# Side-chain variants of a minibinder against the SRC-1 SH2 domain

The target was the SH2 domain of tyrosine protein-kinase src-1 from *Caenorhabditis elegans*.

Target sequence: WYAGKIPRNRAERLVLSSHLPKGTFLIREREADTREFALTIRDTDDQRNGGTVKHYKIKRLDHDQGYFITTRRTFRSLQELVRYYSDVPDGLCCQLTFPA

Starting minibinder: SAAEAAARLARLRRIARRLQRQLKRLLRQLRRERRQTGSRRERARLSRLIAKAQVALASFSEDGDADDFENFIQMFLSLVQ

Here is the predicted structure of the unmutated complex.
Amino acid sequence: WYAGKIPRNRAERLVLSSHLPKGTFLIREREADTREFALTIRDTDDQRNGGTVKHYKIKRLDHDQGYFITTRRTFRSLQELVRYYSDVPDGLCCQLTFPA
Amino acid sequence: SAAEAAARLARLRRIARRLQRQLKRLLRQLRRERRQTGSRRERARLSRLIAKAQVALASFSEDGDADDFENFIQMFLSLVQ
């Protein structure tokens, strides 16, 4: 699921690939800030052109102590973040279902 | 054109800032309602809505580009439907 440094529009095309389910996702490095990540999620089962994609900023805790989308829930690693949101959407558009 | 792109960015920024203020108010309302309800089912429903609102609000970026503002606007619209 880790796509590294790719542009937003490429990330959208990857998660919108044909025959992938709602909740298909990837994590990428934000181009504007090399210390931040983005979670890109397919928010549609519709295979028609123009499916919906959501982008969530993954922020860093002070002193590299972890990652979060909101401060209500923090993670020590991106792997823990992915595991958590695979079990419950908890404010995301849906659960993470399939790595792009 | 560059003028059209700048106008679109300014419009999206204005819309996103207005919706951010509305979202902050909605969050306060939802938290108040959750505090006052005695129903476990209603509290769970409000908790899910509050979580969605918190994540949407965290997606707002004051220094965003047009794509960032559009992404935030779509999250807000999905929340209130």

All structures and effects on binding were predicted by a model rather than measured.

## 1. p.Val55Ala

The swap p.Val55Ala, in binder helix 2, was strongly disfavored by the calculation, and the starting design remained the baseline. Valine had rested against target Tyr56, Thr70 and Gly91, whereas the alanine variant could not be placed reliably. A lone methyl group was probably too small to fill this patch.

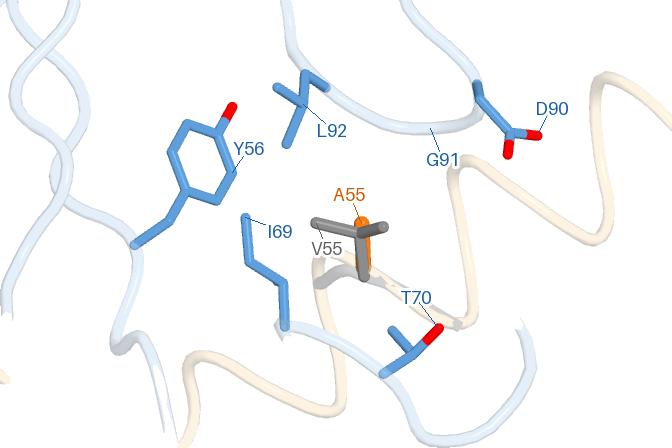
The p.Val55Ala variant laid onto the baseline pose, with the old side chain gray, the new one orange, and target Tyr56, Ile69, Thr70, Asp90, Gly91 and Leu92 blue. In every panel, a dashed line is a polar contact in that particular model; the text follows the consensus of the predictions, so the two can differ.

## 2. p.Gln54Val

With p.Gln54Val, also in helix 2, the design was more likely to bind, by the model, and became the baseline. Glutamine had hydrogen-bonded to target Arg72; valine instead packed against both Thr70 and Arg72. Packing on this target loop was apparently worth more than the neutral hydrogen bond.

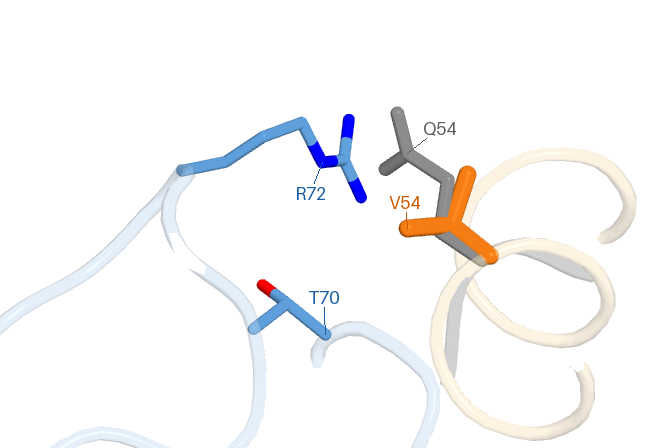
The p.Gln54Val swap beside target Thr70 and Arg72.

## 3. p.Ala51Arg

The helix 2 swap p.Ala51Arg was far inferior by the score and was discarded. Alanine had only grazed target Arg72, Asp90 and Gly91, and with arginine the model found no dependable arrangement of the complex. Crowding, or repulsion from target Arg72, may have been responsible.

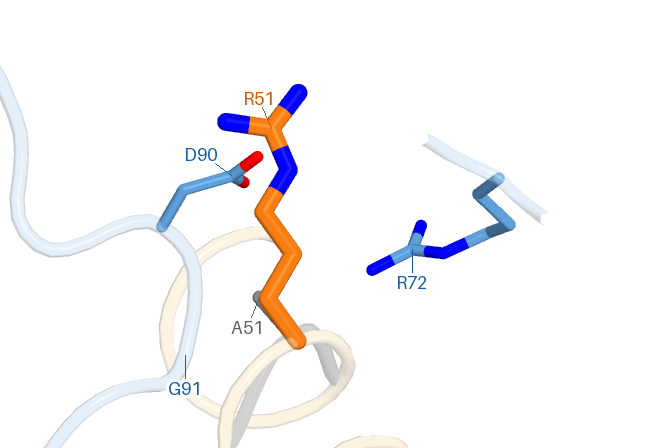
The p.Ala51Arg variant laid onto the baseline pose, near target Arg72, Asp90 and Gly91.

## 4. p.Ser59Pro

The model judged p.Ser59Pro much less likely to bind, so the baseline stood. Serine, at the end of binder helix 2, had lightly touched the target strand at His55, Tyr56 and Lys57. The proline variant gave no trustworthy pose. Proline lacks an amide hydrogen and restricts the backbone, which may have spoiled the fit against that strand.

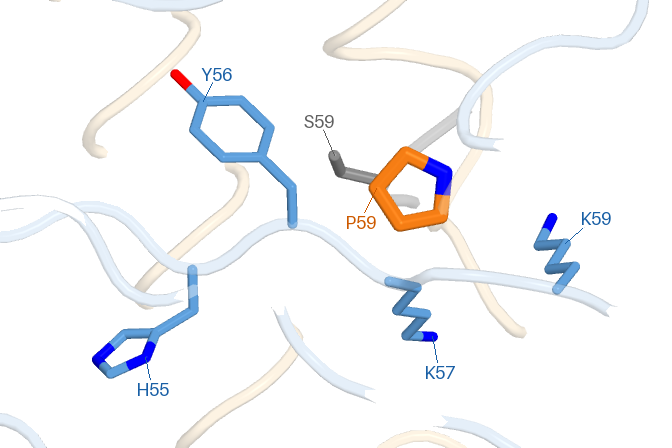
The p.Ser59Pro variant superimposed on the baseline pose, with target His55, Tyr56, Lys57 and Lys59.

## 5. p.Asp67Ala

In helix 3, p.Asp67Ala was heavily disfavored and was not kept. Aspartate had lain against target Arg8 and formed a backbone hydrogen bond to it; with alanine, the binder's placement became uncertain. The lost side chain had plausibly supplied both contact surface and a negative charge beside the arginine.

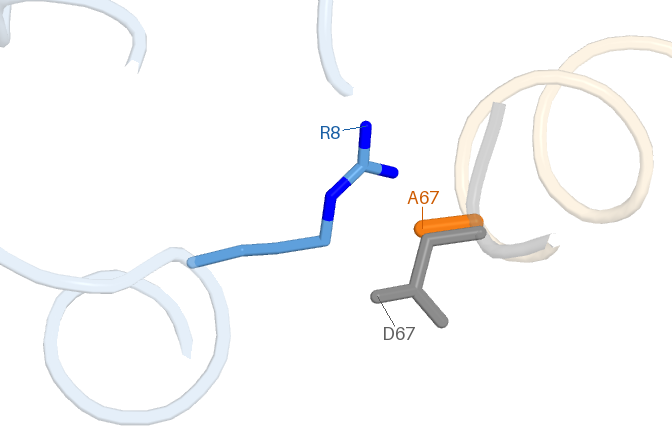
The p.Asp67Ala variant overlaid on the baseline pose beside target Arg8.

## 6. p.Val54Glu

The swap p.Val54Glu was superior by the score and was carried forward. Valine's packing against target Thr70 and Arg72 gave way to a salt bridge with Arg72. Glutamate resembles the original glutamine in size, so its charge was the likely reason it outranked both earlier residues.

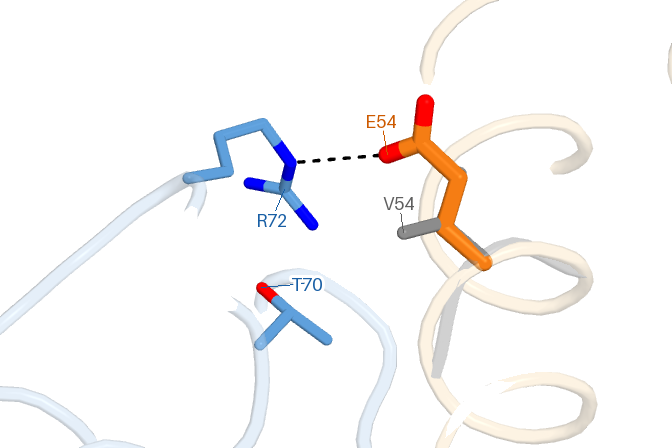
The p.Val54Glu swap with target Thr70 and Arg72.

## 7. p.Gln74Gly

The calculation was essentially indifferent to p.Gln74Gly in helix 3, and glutamine stayed. Both residues made only marginal contact with target Lys54, suggesting that this side chain contributed little. Elsewhere, binder Asp68 gained a salt bridge to target Arg8, without a net benefit.

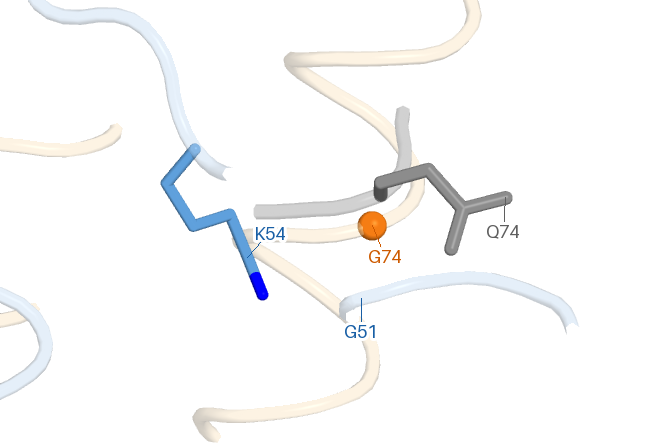
The p.Gln74Gly swap near target Gly51 and Lys54.

## 8. p.Gly64Asp

The swap p.Gly64Asp, in the loop between helices 2 and 3, was favored by the calculation and entered the baseline. Glycine had made no persistent contact, whereas aspartate formed a salt bridge with target Lys57. Binder Ser59 also gained a backbone hydrogen bond to that lysine, and binder Asp68 a salt bridge to target Arg8. The new carboxylate may have held the lysine where the binder backbone could also engage it.

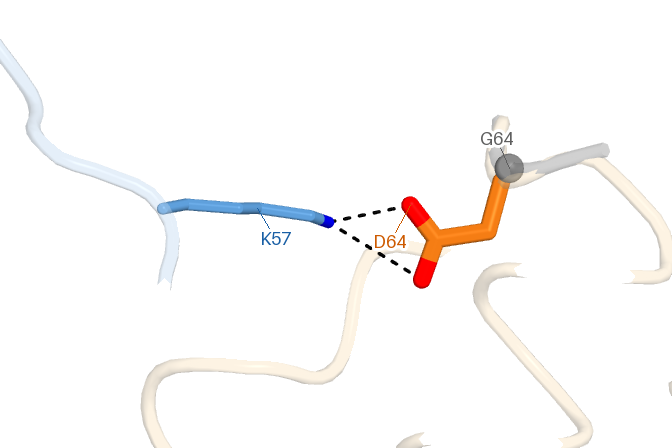
The p.Gly64Asp swap beside target Lys57.

## 9. p.Gln74Gly

Repeated on the new baseline, p.Gln74Gly was about level by the score and was not adopted. Glutamine and glycine again only skimmed target Lys54, consistent with a position at the rim of the interface.

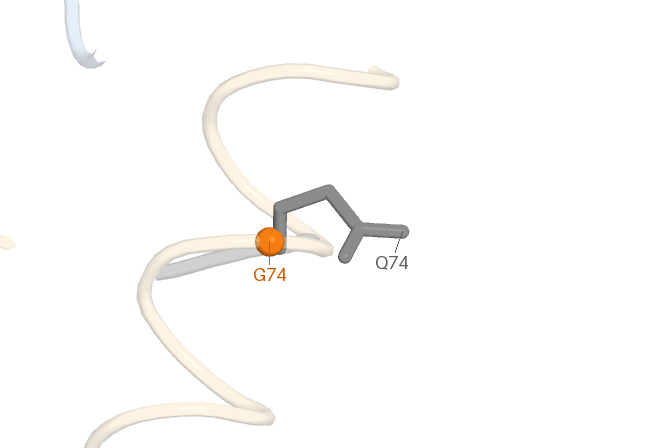
The p.Gln74Gly swap, with no target residue near enough to be drawn.

## 10. p.Asp64Glu

Lengthening the loop side chain through p.Asp64Glu made the design less likely to bind, by the model, and aspartate was retained. Glutamate kept the salt bridge to target Lys57 and added one to target Arg30, so the contacts did not explain the decline. The longer, more flexible side chain may have been costlier to hold in place.

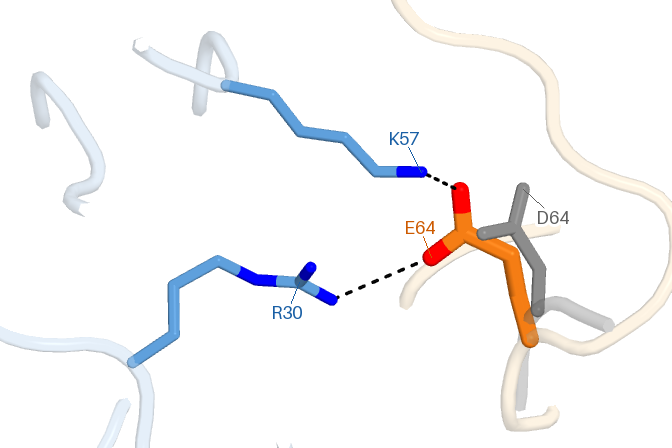
The p.Asp64Glu swap with target Arg30 and Lys57.

## 11. p.Val55Leu

The swap p.Val55Leu was neither favored nor disfavored, leaving valine in the baseline. Leucine preserved the packing against target Tyr56, Thr70 and Gly91 and extended it to Ile69 and Leu92. Together with round 1, this suggested that the patch needed nonpolar bulk beyond alanine, but that valine already supplied enough.

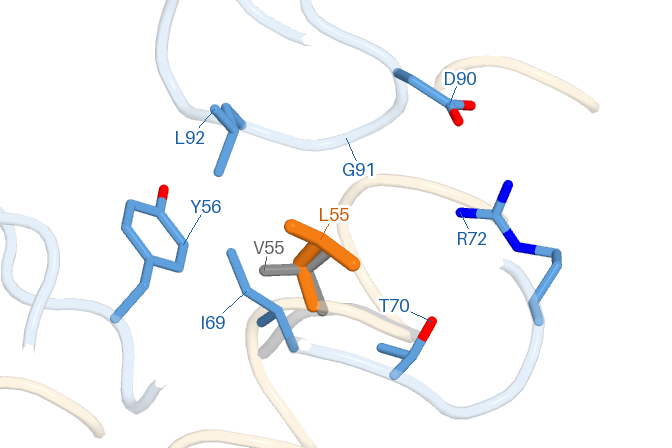
The p.Val55Leu swap among target Tyr56, Ile69, Thr70, Arg72, Asp90, Gly91 and Leu92.

## 12. p.Ala51Ser

By the model, p.Ala51Ser was about as likely to bind as the baseline, which went unchanged. Like alanine, serine merely brushed target Arg72, Asp90 and Gly91. The contrast with arginine implied that a small side chain suited this position, whether or not it bore a hydroxyl.

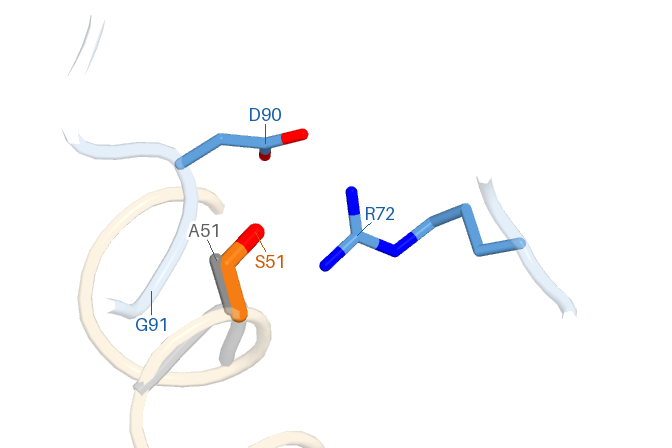
The p.Ala51Ser swap near target Arg72, Asp90 and Gly91.

## 13. p.Asp64Asn

The loop swap p.Asp64Asn proved inferior by the score and was set aside. The salt bridge to target Lys57 became a hydrogen bond, and binder Ser59 lost its backbone bond to the same lysine. Since asparagine keeps aspartate's size and glutamate its charge, this round and round 10 suggested that both properties mattered.

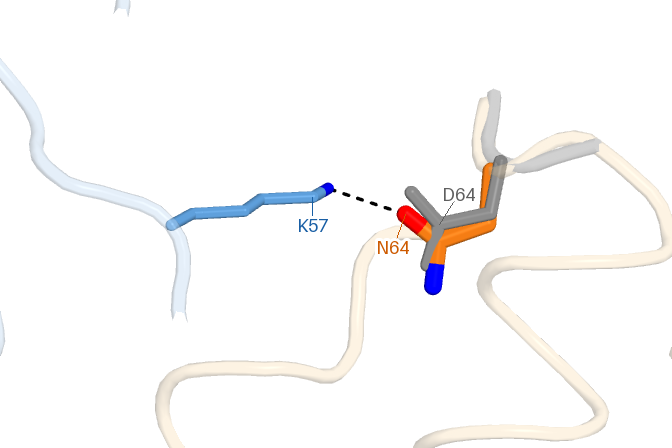
The p.Asp64Asn swap beside target Lys57.

## 14. p.Lys52Arg

In helix 2, p.Lys52Arg made no appreciable difference to the calculation, and lysine was kept. Either residue lay against target Gly91, a contact that the two long, basic side chains seemed to provide equally well.

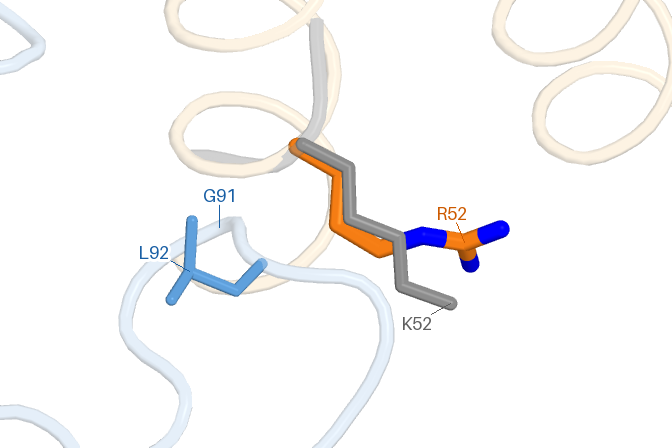
The p.Lys52Arg swap with target Gly91 and Leu92.

## 15. p.Gln74Glu

The p.Gln74Glu variant was comparable to the baseline by the score and did not replace it. Glutamate added glancing contacts with target Gly51 and Val53 to the existing one with Lys54. It formed no salt bridge with that lysine, which may explain why the added charge brought no advantage.

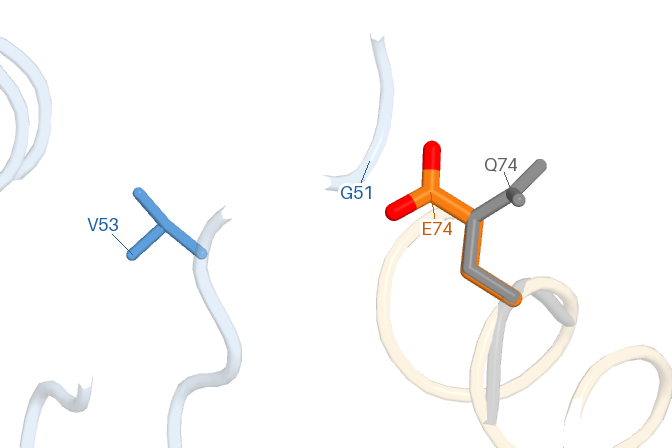
The p.Gln74Glu swap near target Gly51 and Val53.

## 16. p.Asp68Ile

With p.Asp68Ile in helix 3, the design was far less likely to bind, by the model, and was dropped. Aspartate had formed salt bridges with target Arg8 and Arg30, which isoleucine scarcely reached. Binder Ser59 also lost its backbone bond to target Lys57, and a new bridge from binder Asp64 to target Arg30 did not compensate. A nonpolar side chain was presumably a poor partner for the two arginines.

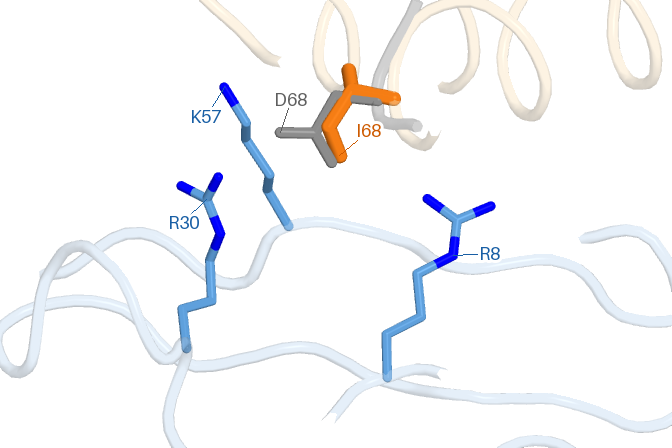
The p.Asp68Ile swap with target Arg8, Arg30 and Lys57.

## 17. p.Asp67Trp

The calculation disfavored p.Asp67Trp, so aspartate remained. Tryptophan still leaned on target Arg8, but the backbone hydrogen bond disappeared, while binder Asp65 gained a salt bridge to that arginine. The retained packing and substitute charge might explain why the penalty was milder than for alanine, although the two swaps were made on different baselines.

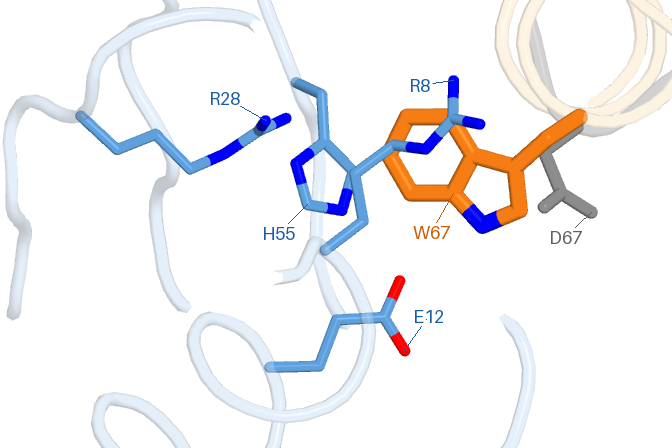
The p.Asp67Trp swap among target Arg8, Glu12, Arg28 and His55.

## 18. p.Phe60Leu

The loop swap p.Phe60Leu left the predicted likelihood of binding about the same and was not carried forward. Phenylalanine and leucine each made only slight contact with target Lys57, so the aromatic ring appeared dispensable.

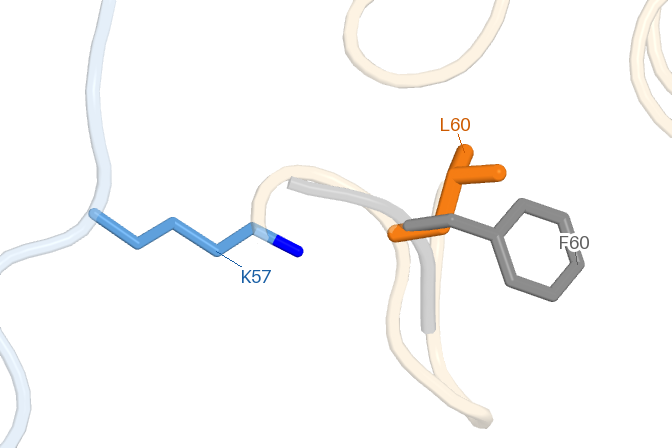
The p.Phe60Leu swap near target Lys57.

## The final design and the target's preferences

The best design was the baseline set in round 8, which differed from the start by p.Gln54Glu/p.Gly64Asp. It was far superior to the start by the score, and its interface was predicted with confidence.

Final sequence: SAAEAAARLARLRRIARRLQRQLKRLLRQLRRERRQTGSRRERARLSRLIAKAEVALASFSEDDDADDFENFIQMFLSLVQ

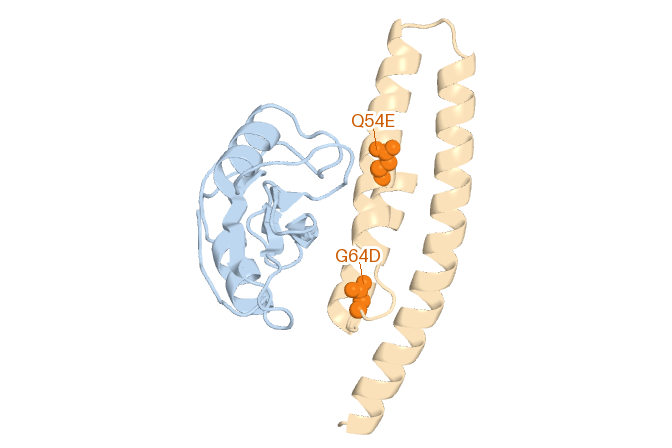
The whole final complex, with the target pale blue, the binder pale orange and the p.Gln54Glu/p.Gly64Asp side chains as orange spheres.

The predictions favored a binder that filled a small packing site and set acidic side chains against the target's basic residues. Binder position 55 needed a nonpolar residue, valine or leucine, against target Tyr56, Thr70 and Gly91. The preferred acids were binder Glu54 for target Arg72, binder Asp64 for target Lys57, binder Asp67 against target Arg8, and binder Asp68 for target Arg8 and Arg30.

Hydrogen bonds along the target strand also supported the modelled interface: from binder Ala58 to target Lys59, from binder Ser59 and Ser61 to target Lys57, and from binder Asn71 to the backbone of target His55. Binder Met75 packed against target Lys54 and Tyr56. Of these binder positions only 59 was varied, so the preferences of the others remained untested.

Binder positions 52, 60 and 74 tolerated the swaps tried, and position 51 accepted alanine or serine. The predictions argued against arginine at 51, alanine at 55, proline at 59, a longer or uncharged residue at 64, and nonpolar replacements at 67 or 68. Additional contacts alone did not ensure a better prediction; the model most preferred an acid of suitable length directly facing a target arginine or lysine.